# Tuning a minibinder against a MarR-type helix-turn-helix protein

How do you grip a helical surface where charged and greasy side chains sit side by side? Covering the hydrophobic ones risks stripping water from the charges, which then need partners. That was the problem posed by this target, an HTH MarR-type domain-containing protein from Bacteroidota.

Target sequence: MIEQFSFDIQLIFAILNGKVSAAINRKLSRNFRQNGVDITPEQWTVLLFLWERDGVTQQELCNATFKDKPSMTRLIDNMERQHLVVRISDKKDRRTNLVHLTKTGRELEEKARFIANKTLKEALQGLTLEELKVSQDVLRKIFTNTKD

The starting binder, 94 residues long: SEAEESARILSEATKIAVKKFPDSYQEVLNQFFFNLADFRLKLRKRLLKALFEAVKELDGEHKKKYKEYIKEYLDFGIGFSTSEKKLIKEFLKE

Predicted complex (target, then binder):
């Protein structure tokens, strides 16, 4: 009884989490496009990290975003072609490149945050801060259980 | 501009709400931060400063509760720029 009930709920929960993530990303992508901001939700995630901490390795970005190295490399290559970031040799280890924001990447922060904040306002309508905190704690526990 | 008039209205409504409903700090702050999403950085910082001025006028216990809940938004929310985070942190130290 308890195992069957738990199994059905776990499947529904996993499917719903995937749908929620996809729905938020679609809305964010549409809102960026409609406001002339040419970035994807994945690029947005990298920019969020870099706006807080510039000059990091690709491995640090992989760890922060939970992306594998080939995927991160393609993402950074695209962002570099868009002039949002540049790779610069690390002074301490010339074989290591650091990812830095360009002036364009830095200047995007205010507008991109505005668009994302409005998107989340729409997506999170009707939720309380307590509901959001509980939800975040739940997702962190699930991530900890599954990240390996 | 329309955005500046909207910010002025929110600022005045927030001042009144903080003074009139000091025990309802969660509802007042939830509404303030919800509406903050409608504004660009310059006006957002002006609104934050207006909120902080209103909270400073509260008695010590209500002021403490407002500051604690503002800290929860700072710690939880990802919607603040670096300069906004700095502004909030400076207020919380006071």
């Amino acid at each position: 009884m308890i195992e069957q009930f738990s199994f059905d709920i776990q499947l529904i929960f996993a499917i719903l989490n995937g749908k929620v993530s996809a729905a938020i990303n679609r809305k964010l992508s549409r809102n960026f496009r409609q406001n002339g901001v040419d970035i994807t939700p994945e690029q947005w995630t990298v920019l969020l990290f870099l706006w807080e901490r510039d000059g990091v390795t690709q491995q640090e970005l992989c760890n922060a975003t939970f992306k594998d190295k080939p995927s991160m490399t393609r993402l950074i290559d695209n962002m570099e072609r868009q002039h949002l970031v540049v790779r610069i040799s690390d002074k301490k280890d010339r074989r290591t490149n650091l990812v830095h924001l360009t002036k364009t990447g830095r200047e995007l922060e205010e507008k991109a945050r505005f668009i994302a904040n409005k998107t989340l306002k729409e997506a999170l309508q009707g939720l309380t801060l307590e509901e959001l905190k509980v939800s975040q704690d739940v997702l962190r526990k699930i991530f900890t259980n599954t990240k390996d | 501009s329309e955005a500046e008039e909207s910010a002025r209205i929110l600022s005045e409504a927030t001042k009144i709400a903080v003074k009139k409903f000091p025990d309802s700090y969660q509802e007042v702050l939830n509404q303030f931060f919800f509406n903050l999403a409608d504004f660009r950085l310059k006006l957002r910082k002006r609104l934050l400063k207006a909120l902080f001025e209103a909270v400073k006028e509260l008695d010590g216990e209500h002021k403490k509760k407002y500051k604690e809940y503002i800290k929860e938004y700072l710690d939880f929310g990802i919607g603040f720029s670096t300069s906004e985070k700095k502004l909030i942190k400076e207020f919380l130290k006071e």

Nobody measured binding here; all structures and effects came from computational prediction. A script chose the mutations, and each mutant was compared with the current lead, initially the starting binder.

## Arginine in place of Asp38

Asp38, in the binder's second helix, formed salt bridges with target Lys118 and Lys121. Arginine was predicted to impair binding severely. No reliable bound structure emerged, plausibly because a positive charge now faced two lysines.

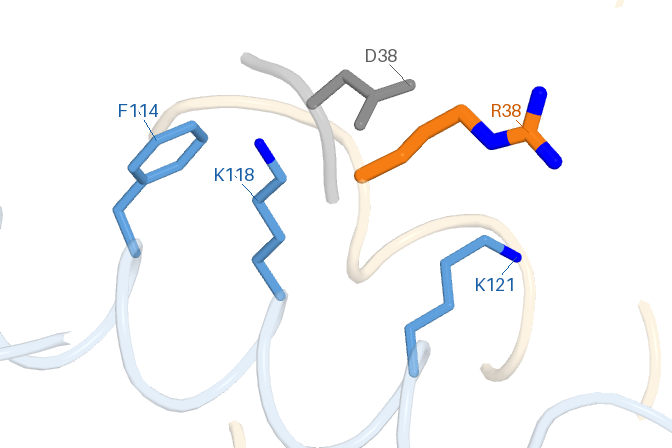
Arginine in place of Asp38 near target Phe114, Lys118 and Lys121, with the old side chain gray, the new one orange and target residues blue. Throughout, dashed lines are the polar contacts of just the one model drawn; the discussion ignores those that don't recur across predictions.

## Isoleucine in place of Leu41, leucine in place of Lys85

Binder Leu41, in helix 3, lay against target Glu110 and hydrogen-bonded to it through the backbone, while Lys85, in helix 5, grazed target Glu52. Versus the current lead, this mutant was predicted to bind far worse. It could not be placed with confidence, and neither mutation could be blamed individually.

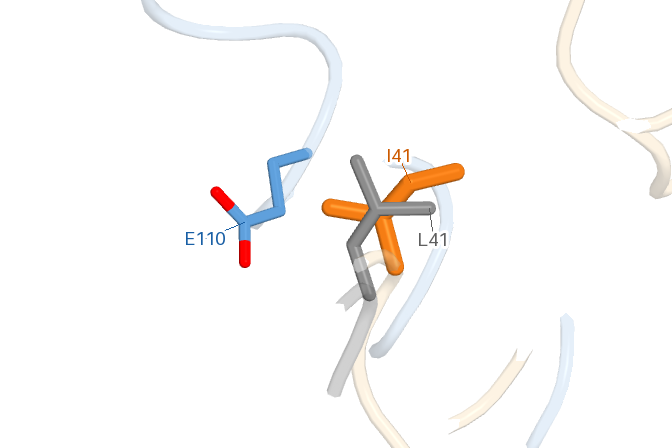
Isoleucine in place of Leu41, beside target Glu110.

## Valine in place of Phe76

Phe76, in binder helix 4, rested on target Leu129, Leu132, Lys133 and Gln136. With valine there, binding was expected to be better, and this mutant became the lead. Val76 kept Leu129 and Lys133, lost Leu132 and gained a backbone hydrogen bond to Gln136. Perhaps the smaller side chain let the helix settle more comfortably.

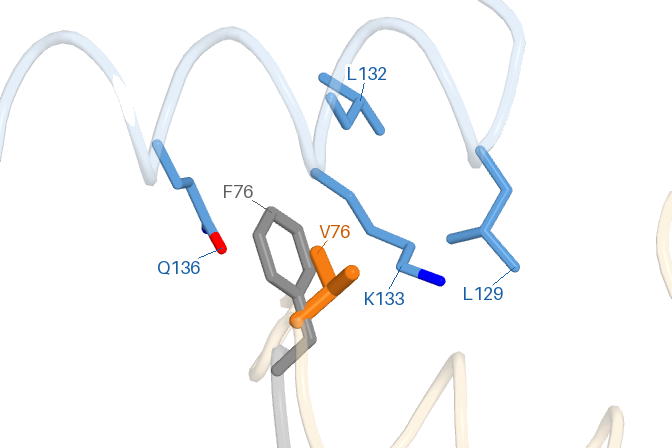
Valine in place of Phe76, with target Leu129, Leu132, Lys133 and Gln136.

## Isoleucine in place of Asp38

This mutation removed the binder's acidic partner for target Lys118 and Lys121. It greatly weakened predicted binding. Ile38 still touched Lys121 but could not pair with its charge, the likely cause. Binder Leu41 also lost its hydrogen bond to Glu110, and new contacts from binder Ile78 to Leu124 and Leu132 did not compensate.

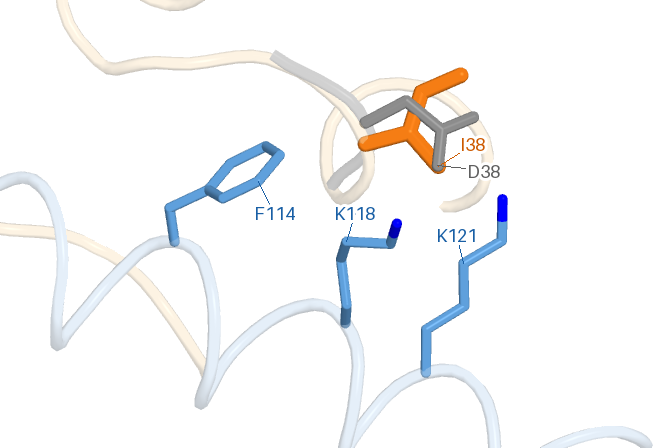
Isoleucine in place of Asp38, near target Phe114, Lys118 and Lys121.

## Aspartate in place of Glu72, lysine in place of Thr82

Binder Glu72, in helix 4, made a salt bridge with target Lys133, and Thr82, in helix 5, hydrogen-bonded to target Glu52. Against the current lead, the pair bound better in the model, and both mutations were carried forward. The shorter Asp72 kept the salt bridge and nestled against Leu129 and Lys133, while Lys82 hydrogen-bonded to the Glu52 backbone. Either could have supplied the gain.

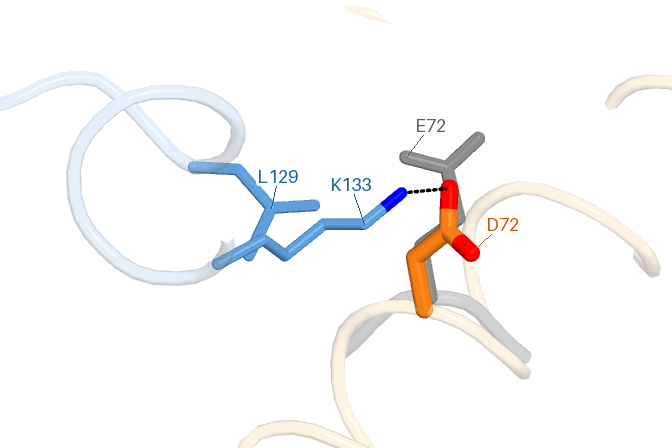
Aspartate in place of Glu72, with target Leu129 and Lys133.

## Tryptophan in place of Phe34

Phe34, in binder helix 2, leaned on target Lys121 and made a backbone hydrogen bond to it. With tryptophan, binding was expected to be comparable, so the lead stood. Trp34 kept both interactions and also reached Gln125. Apparently either ring could cover the lysine's hydrocarbon stem, and the extra reach added little.

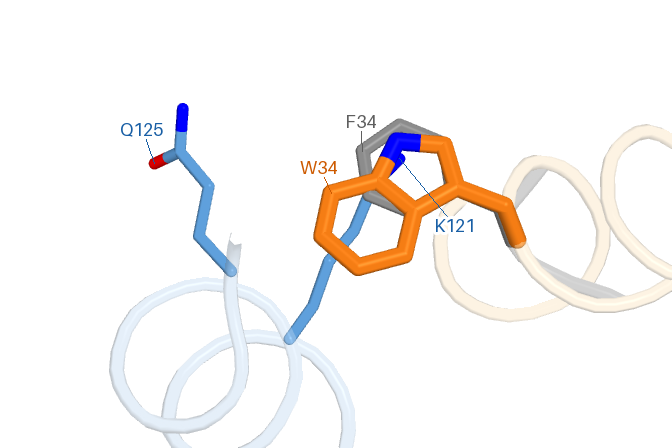
Tryptophan in place of Phe34, with target Lys121 and Gln125.

## Leucine in place of both Tyr73 and Asp75

In binder helix 4, Tyr73 contacted target Leu129, and Asp75 only brushed Gln136. Together these mutations did serious harm to computed binding. Leu73 still met Leu129, Leu75 found no lasting partner, and binder Asp72 lost its close fit against Lys133. These modest shifts did not readily explain so large a drop.

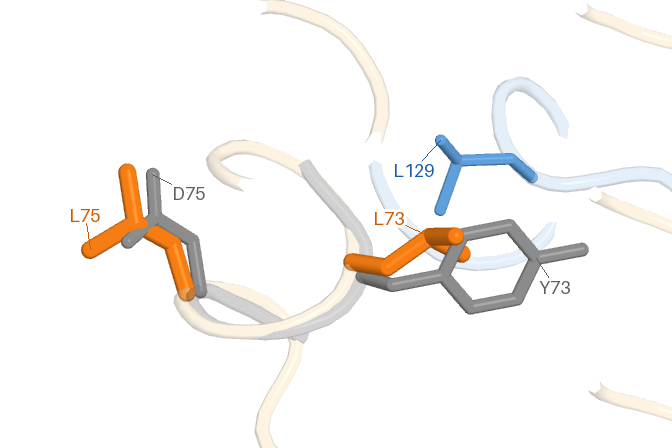
Leucine in place of Tyr73 and Asp75, with target Leu129.

## Glutamate in place of Arg40

Arg40, in the binder loop after helix 2, lay across target Glu110 and Phe114 and formed a salt bridge with Glu110. Relative to the current lead, the mutant was predicted to bind worse. Glu40 still touched Phe114 but put a negative charge near Glu110. Repulsion was the likely trouble, and binder Leu41's hydrogen bond to Glu110 disappeared too.

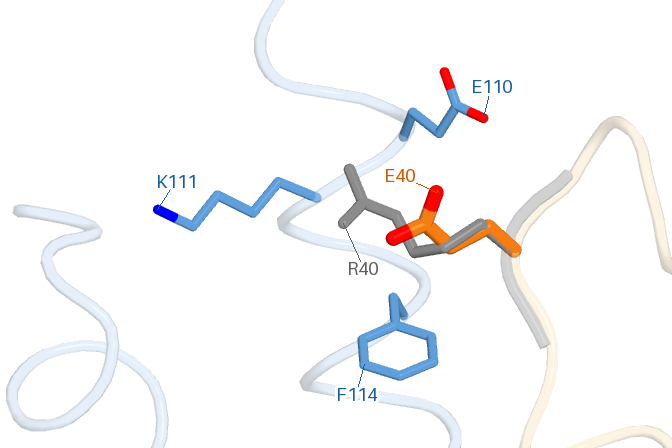
Glutamate in place of Arg40, near target Glu110, Lys111 and Phe114.

## Phenylalanine in place of Lys82

Binder Lys82 hydrogen-bonded to the backbone of target Glu52. With phenylalanine, binding was expected to be poorer. The ring, which has no hydrogen-bond donor, made no persistent contact. The binder also lost Phe80's backbone hydrogen bond to Arg113 and Lys85's salt bridge with Glu52, suggesting that this whole edge had loosened.

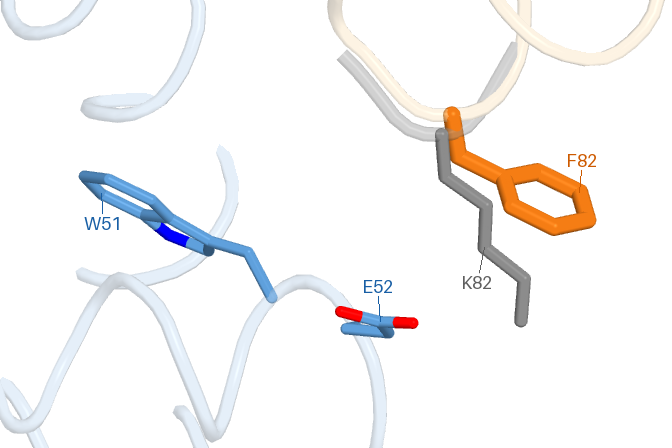
Phenylalanine in place of Lys82, near target Trp51 and Glu52.

## Proline in place of Arg40, lysine in place of Tyr69

Binder Arg40 engaged target Glu110 and Phe114, and Tyr69, in helix 4, sat against target Leu129. The double mutation was predicted to cut binding sharply, and no trustworthy complex was obtained. Proline may have distorted the loop, or lysine may have suited the hydrophobic leucine poorly; the effects could not be separated.

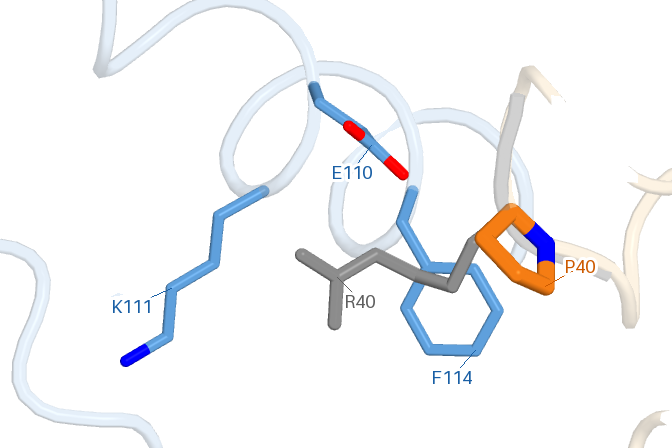
Proline in place of Arg40, near target Glu110, Lys111 and Phe114.

## Tyrosine in place of Arg40, phenylalanine in place of Val76

Binder Arg40 paired with target Glu110 and touched Phe114, while Val76 met Leu129, Lys133 and Gln136. Compared with the current lead, modelled binding was much weaker. Tyr40 kept both neighbors without the salt bridge, Phe76 contacted Leu129, Leu132 and Gln136, and binder Asp72 slipped off Leu129. Phe76 had already fared worse than valine, so it may have contributed, but tyrosine's share remained unknown.

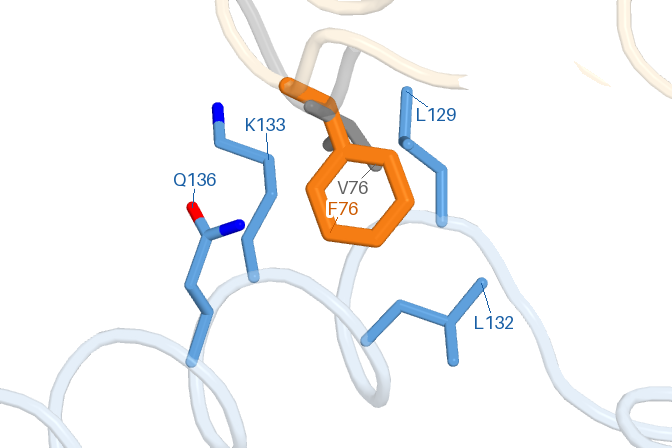
Phenylalanine in place of Val76, with target Leu129, Leu132, Lys133 and Gln136.

## Aspartate in place of Phe34

Binder Phe34 offered target Lys121 a ring and a backbone hydrogen bond. With aspartate, binding was expected to be poorer. Asp34 kept the hydrogen bond and gained a salt bridge to Lys121, but the packing vanished, as did binder Arg40's salt bridge with Glu110. Covering this lysine seemed more valuable than giving it another acid beside binder Asp38.

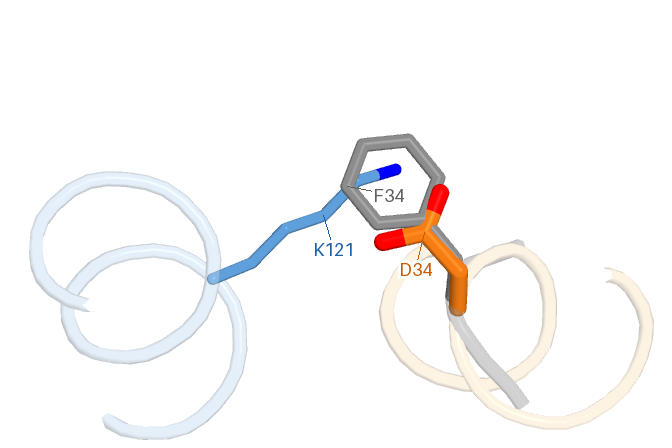
Aspartate in place of Phe34, with target Lys121.

## Methionine in place of Arg40

Binder Arg40 combined a salt bridge to target Glu110 with packing against Glu110 and Phe114. Methionine made no real difference to predicted binding, and the lead was unchanged. Met40 preserved the packing alone, suggesting that a long, flexible chain sufficed, provided it was not negatively charged.

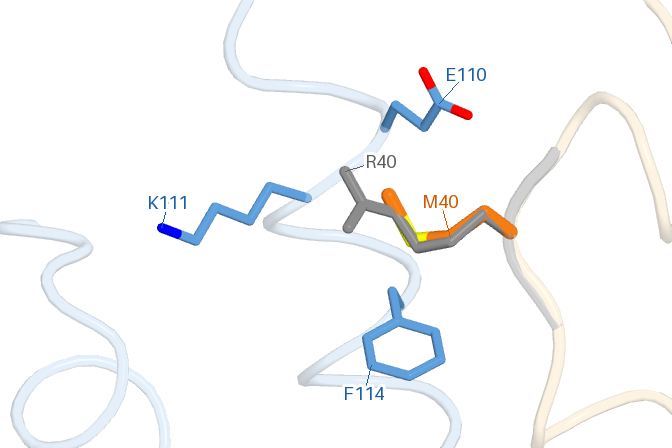
Methionine in place of Arg40, near target Glu110, Lys111 and Phe114.

## Aspartate in place of Phe80

Phe80, in the binder loop before helix 5, made a backbone hydrogen bond to target Arg113. Versus the current lead, the mutant was predicted to bind worse. Asp80 retained that bond, so the contacts did not explain the loss. Possibly the ring helped support the binder's own loop.

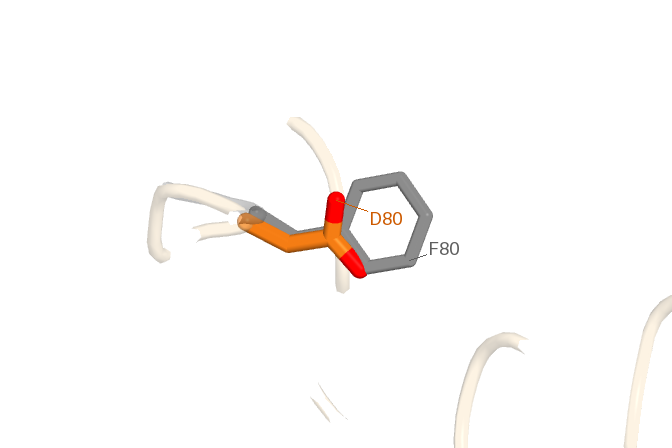
Close-up of aspartate in place of binder Phe80.

## Phenylalanine in place of Asp38

In the current lead, binder Asp38 formed a salt bridge with target Lys121. With phenylalanine, binding was expected to be far poorer. The binding mode became uncertain. As with arginine and isoleucine, the missing negative charge was the simplest explanation.

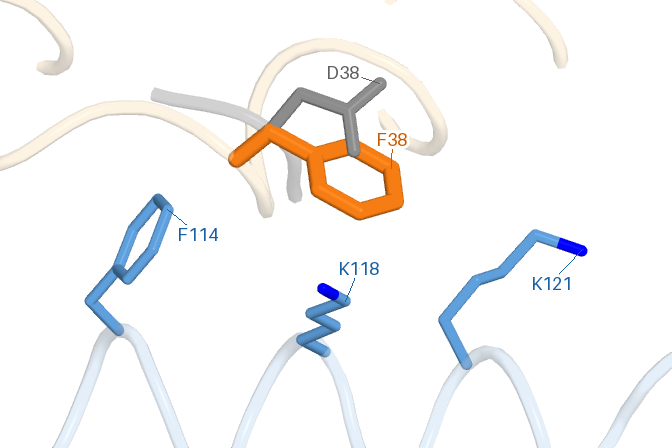
Phenylalanine in place of Asp38, near target Phe114, Lys118 and Lys121.

## Leucine in place of Ile78

Ile78, in the binder loop after helix 4, made only glancing contact with target Leu120. Leucine was predicted to improve binding, and it was kept. Leu78 lightly touched Asn117, Leu120, Leu124 and Leu132, and binder Val76 now reached Leu132. Moving the branch one carbon farther out may have fitted this leucine cluster better.

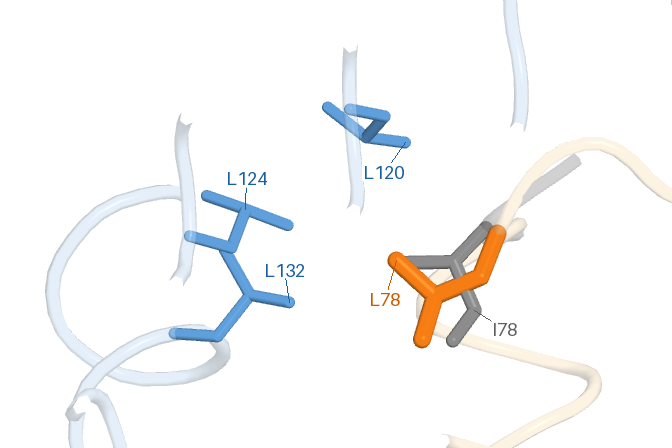
Leucine in place of Ile78, with target Leu120, Leu124 and Leu132.

## What this target wanted from a binder

The best design overall carried Asp72, Val76, Leu78 and Lys82. It was predicted to bind far better than the starting binder, with a confidently modelled interface.

Final sequence: SEAEESARILSEATKIAVKKFPDSYQEVLNQFFFNLADFRLKLRKRLLKALFEAVKELDGEHKKKYKEYIKDYLDVGLGFSKSEKKLIKEFLKE

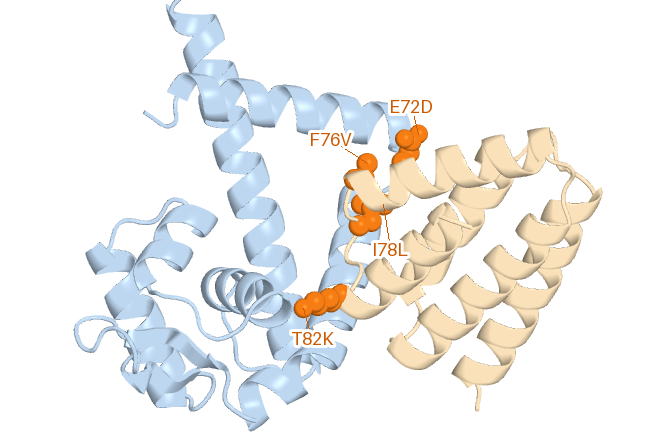
The final complex, with the target pale blue, the binder pale orange and the mutated side chains as orange spheres.

Around target Lys121, the predictions favored aspartate at binder position 38 and an aromatic ring at 34. Over target Glu110 and Phe114, they favored a long, flexible side chain at 40, either arginine or methionine.

At the target's leucine patch, they preferred valine at binder position 76 and leucine at 78. Nearby, binder Tyr69 and Tyr73 covered Leu129 and Asp72 paired with Lys133, although none was tested alone. Toward target Glu52, lysine at 82 did better than phenylalanine, and binder Lys85 supplied a salt bridge.

The predictions argued against removing the acid at binder position 38, introducing one at 34, 40 or 80, and placing phenylalanine at 76 or 82.